Minibinder variants against Leptospira FlgA

The binder covered an extended surface on the FlgA C-terminal domain-containing protein of Leptospira interrogans, annotated as a flagellar basal body P-ring formation protein. That surface comprised the edge of the target's N-terminal strand, a hydrophobic helical face beside it, and a patch built around a tyrosine and a phenylalanine. The binder paired its own strand with the edge, laid its second helix along the helical face, and set its short first helix against the aromatic patch.

Target sequence: MHIDWTIKDSKHEKVLSTFRIFSKGRDFIPEAVVRSVSKILASIPPSGSVLKVKDEDLIVNVGALDGLKKGSKIQIYNSSGKSGEATIEEIDYFLSRAVPDNGINGLKTISEGDRIFWKR

Starting binder sequence: QSESEYYAKQEAWLIVIRLVLPNPKSPEPIIVLQSAKVPVNSSNRETIRKINEIARGLEEEYARKLAAQ

Every structure and every effect on binding described here was computed rather than measured. Each mutant was built on the baseline, the best design up to that point, and compared with it. Residues belong to the binder unless marked as the target's.

1. S4L with E59M ranked about level with the starting design, which remained the baseline. In the N-terminal loop, serine had touched only target Y77, whereas leucine also reached target Q75 and F117. In the second helix, methionine lay against target I29 and P30 just as glutamate had. The wider contact at position 4 brought no evident advantage in this pairing.

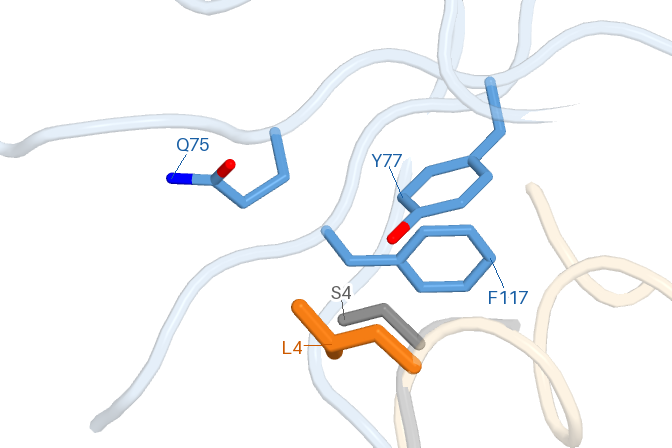
S4L beside target Q75, Y77 and F117, with the old side chain in gray, the new one in orange and target residues in blue. Throughout, dashed lines are the polar contacts of just the one model drawn; the description keeps to bonds found in a majority of the models.

2. A8I with I15Q was far inferior by the score. A8, in the first helix, had nestled against target Y77 and F117 and made a backbone hydrogen bond to target R115; isoleucine held no stable contact. On the strand, position 15 gave up packing on target I40 for a backbone bond with target T6, and neighbouring strand bonds rearranged. Crowding at position 8 or polarity at position 15 could each have been responsible.

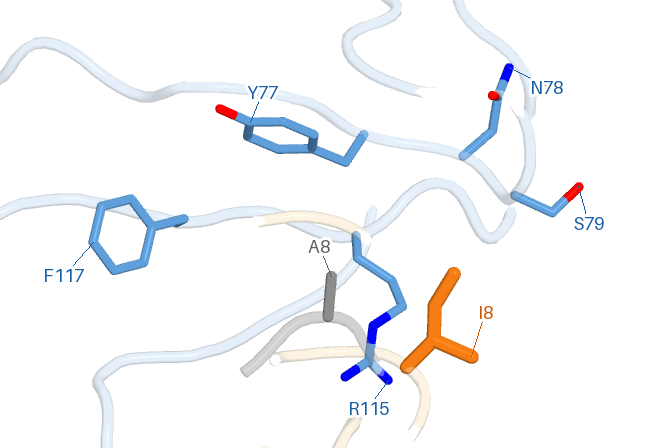
A8I with target Y77, R115 and F117.

3. E11Q with N41L left computed binding essentially unchanged. Loop position 11 only grazed the target with either side chain. At loop position 41, leucine stayed against target R115 and replaced asparagine's hydrogen bond to target S49 with simple packing, which suggested that this bond was dispensable. Neither mutation was kept.

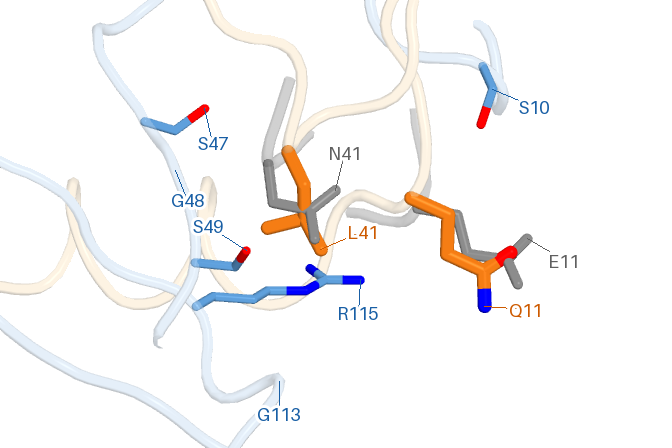
N41L and E11Q with target S10, G48, S49 and R115.

4. S4T with I15E ranked far worse. The complex could not be modelled reliably, so there were no new contacts to interpret. S4 had rested on target Y77 and I15 on target I40. A charge in the hydrophobic surroundings of position 15 seemed the likelier cause, although the two mutations were not separated.

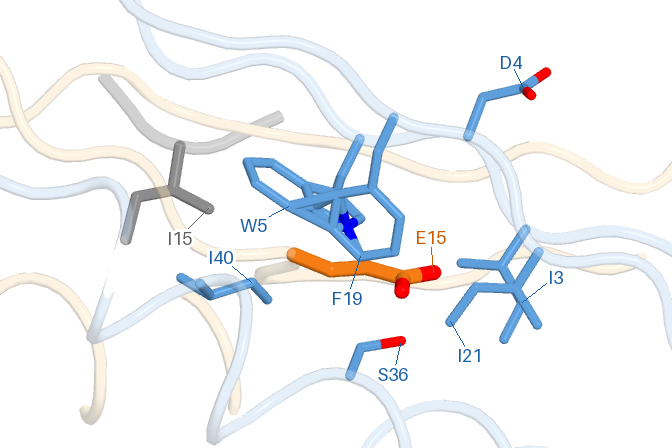
I15E, overlaid on the baseline pose, with target I3, W5 and I40.

5. L14K with V20T made no appreciable difference to the ranking, and the baseline stood. Both strand positions kept their backbone hydrogen bonds, to target K8 and H2 respectively. Lysine traded packing on target H12 for a salt bridge with target E13, while threonine lost valine's packing on target H2. The backbone appeared to matter more than the side chain at these positions.

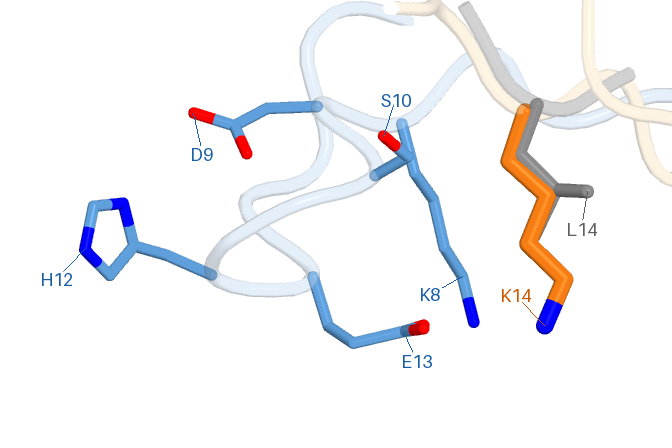
L14K with target K8, H12 and E13.

6. A55W was equivalent by the score and was not adopted. Alanine in the second helix had touched target V33, and tryptophan extended to target I3 as well. However, L19 and E59 lost contact with target I29, and E59 with target P30, so the larger ring may simply have exchanged one set of contacts for another.

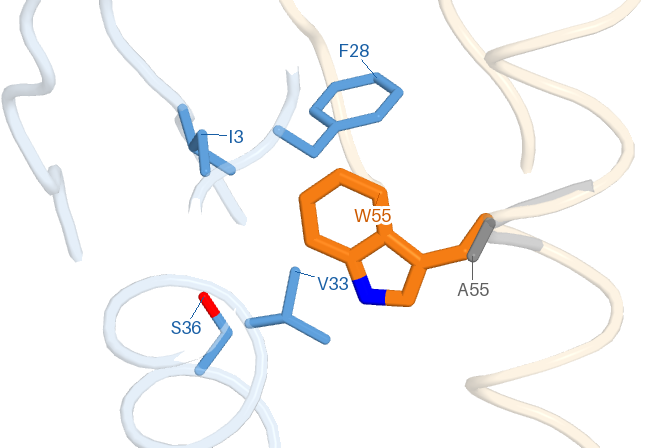
A55W with target I3, F28 and V33.

7. With I17A, computed binding went up, and this mutant became the baseline. Isoleucine on the strand had only brushed target I3, D4, W5 and I40, whereas alanine packed against target W5. I15 and I54 also gained contact with that tryptophan. The smaller side chain probably let the strand and second helix settle around the ring.

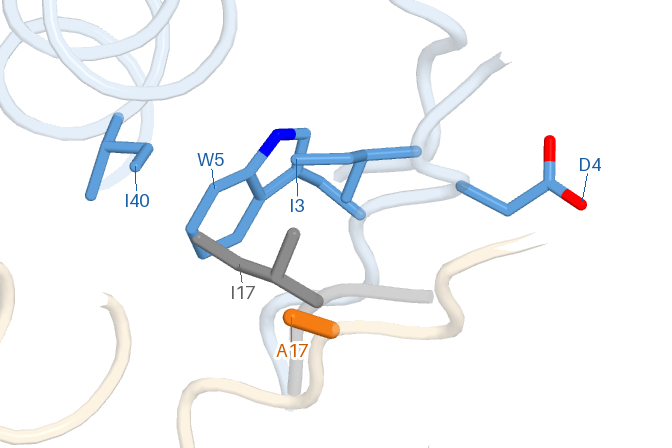
I17A with target I3, D4, W5 and I40.

8. Y7R with I15K sent computed binding sharply down, and no trustworthy placement of the binder emerged. In the baseline, Y7 of the first helix had lain on target P45 and F117, and I15 on target W5 and I40. Either mutation could have contributed, but this was again a large loss accompanying a polar or charged residue at position 15.

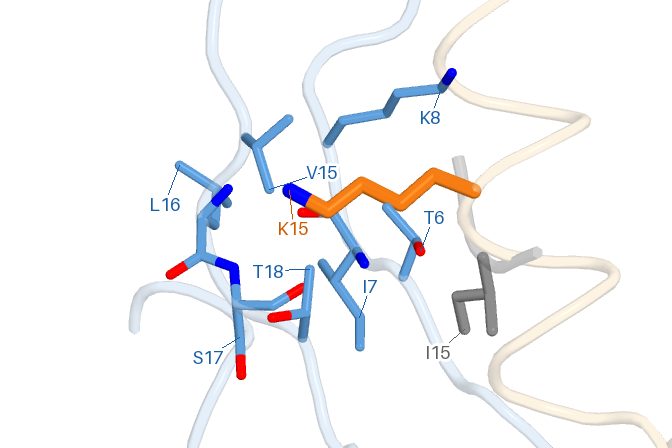
I15K, overlaid on the baseline pose, with target T6, I7, K8 and L16.

9. P22I ranked alongside the baseline and was not retained. Proline, just past the end of the strand, had leaned on target M1, while isoleucine found no lasting partner. L21 also lost contact with target F28. These peripheral contacts apparently counted for little.

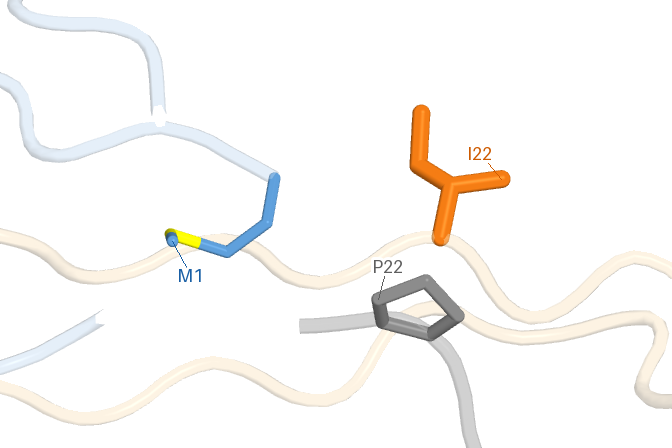
P22I with target M1.

10. S4W with L21V was far superior by the score, and both mutations joined I17A in the baseline. Serine had been touching only target F117; tryptophan spread across target Q75, Y77 and F117. At the strand's end, valine kept leucine's contacts with target M1 and F28. A broad indole on the aromatic patch was the more plausible explanation, though it was not tested alone. Leucine had reached the same residues in mutant 1 without benefit, so ring shape or area may have mattered.

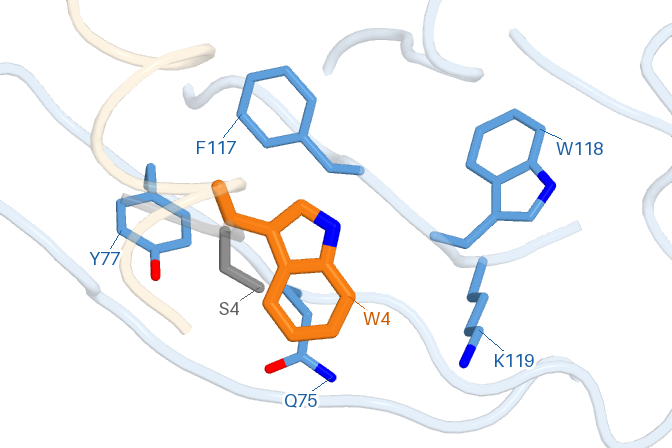
S4W with target Q75, Y77, F117, W118 and K119.

11. W13Y with S42L ranked worse. Tryptophan on the strand had spanned target D9, L16, I44 and P45, of which tyrosine retained only L16 and I44. Loop position 42 hardly met the target with either residue. The smaller ring's reduced coverage was the likely cost, though an effect of S42L could not be excluded.

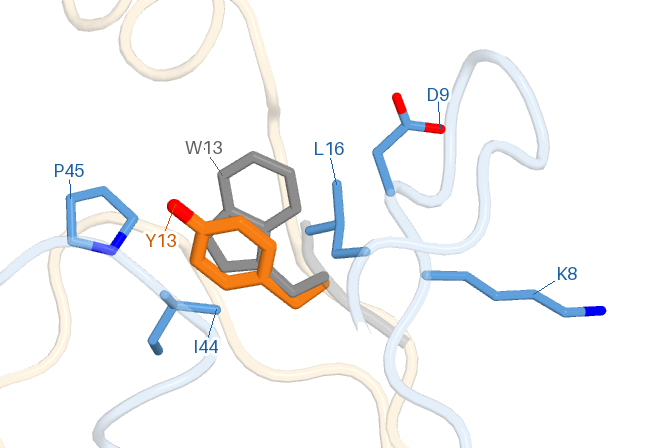
W13Y with target D9, L16, I44 and P45.

12. For E5I with V40H, computed binding went down a long way. Glutamate in the first helix had packed against target Y77, which isoleucine scarcely reached. Histidine at loop position 40 kept the backbone bond to target S47 and added contact with target R115, while neighbouring N41 lost its hydrogen bond to target S49. These modest changes did not explain so large a drop.

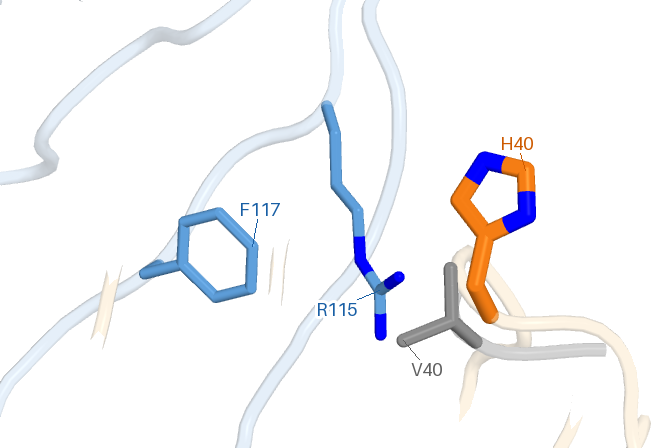
V40H with target R115 and F117.

13. L19M was neither superior nor inferior by the score, so leucine stayed. Methionine preserved this strand position's contacts with target I3 and I29 and added target M1. The site seemed to accept either hydrophobic side chain.

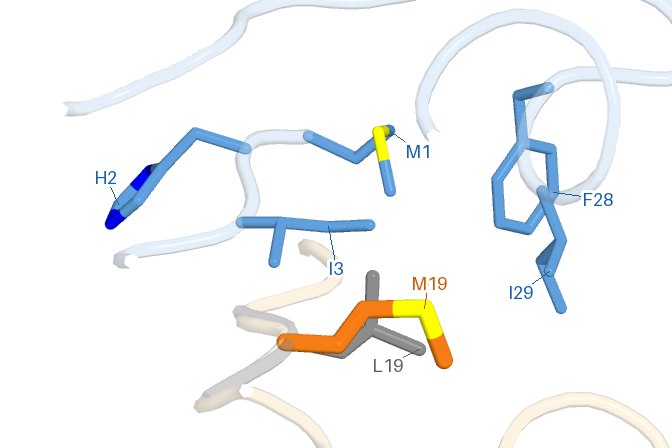
L19M with target M1, I3 and I29.

14. L14D with V16L ranked about the same and was not carried forward. The backbone bonds to target K8 and T6 survived. Aspartate hydrogen-bonded to target H12 and no longer packed on target K8, while the new leucine lay over target T6 and K8. Position 14 had now tolerated both charges, consistent with a side chain facing solvent.

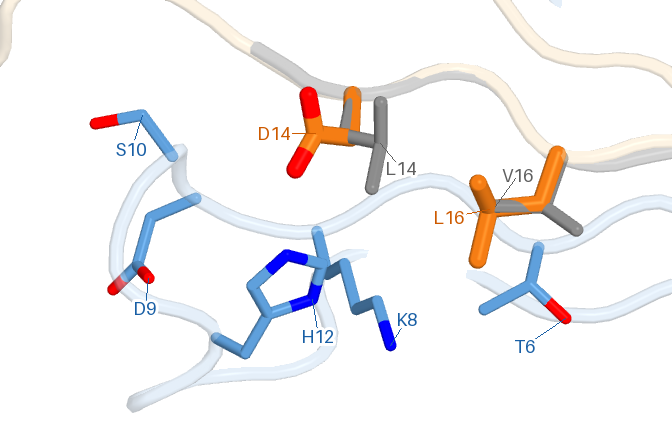
L14D and V16L with target T6, K8 and H12.

15. I15W was inferior by the score. Isoleucine had packed against target W5 and I44; tryptophan met target I7 and I40 instead. In the second helix, I48 lost target L41 and L58 lost target I29, as though the ring had nudged the helix away. This single mutation suggested that position 15 depended on size and shape as well as hydrophobicity.

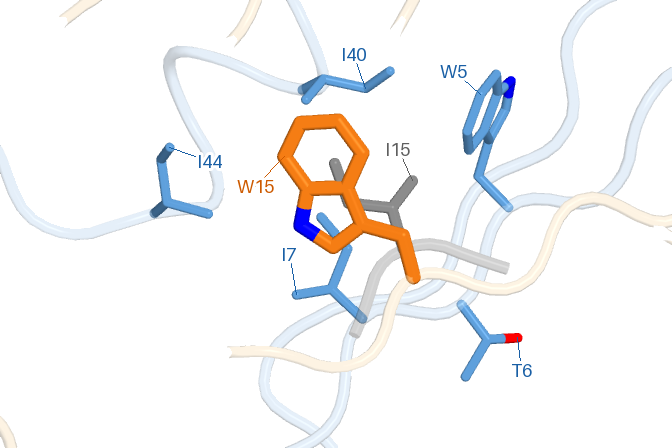
I15W with target W5, I7, I40 and I44.

16. Y7E with N41G ranked better, and both mutations were kept. Glutamate maintained tyrosine's packing on target P45 and F117. Asparagine had touched target G48 and bonded to target S49, whereas glycine made backbone hydrogen bonds to target S47, S49 and N61, although V40 lost its bond to target S47. Near the N-terminus, E3 gained a hydrogen bond to target Q75 and a salt bridge with target K119, and the W4 backbone bonded to target Y77. A closer-fitting loop, a better-seated N-terminus, or both could have produced the gain.

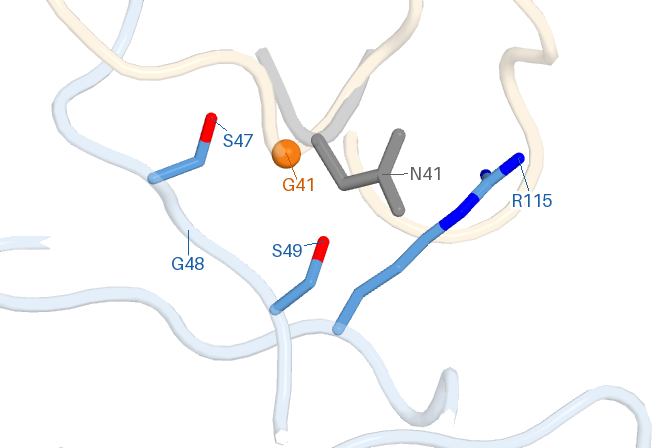
N41G with target S47, G48, S49 and R115.

Mutant 16 was the best design overall, carrying S4W, Y7E, I17A, L21V and N41G. It ranked far better than the start, and its interface was predicted with confidence.

Final binder sequence: QSEWEYEAKQEAWLIVARLVVPNPKSPEPIIVLQSAKVPVGSSNRETIRKINEIARGLEEEYARKLAAQ

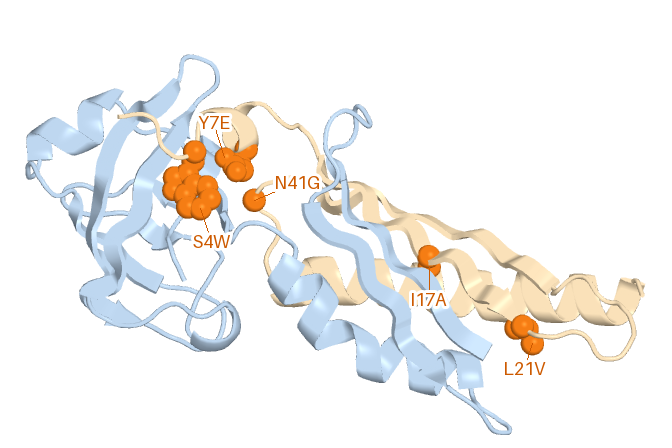
The final complex, with the target in pale blue, the binder in pale orange and side chains that differ from the start as orange spheres.

The predictions favored a binder whose strand paired through positions 12, 14, 16, 18 and 20 with the backbone of target S10, K8, T6, D4 and H2. Side chains at 14, 16 and 20 tolerated the changes tried. The intervening positions appeared more selective: a broad tryptophan at 13 over target L16, I44 and P45, a medium aliphatic residue at 15 and a small one at 17 against target W5, and leucine or methionine at 19. Alongside, I48, I51, I54, L58 and Y62 supplied hydrophobic cover for target W5 and the helical face, though they were never varied.

Elsewhere, the best-ranked design had a large aromatic at 4 and alanine at 8 on target Y77 and F117, with glycine at 41 offering its backbone to the target; each of these preferences was inferred from paired mutations. The predictions argued against bulk at 15 or 17 and, less directly, against polarity or charge at 15, a branched residue at 8, a smaller ring at 13, and the combination of E5I and V40H.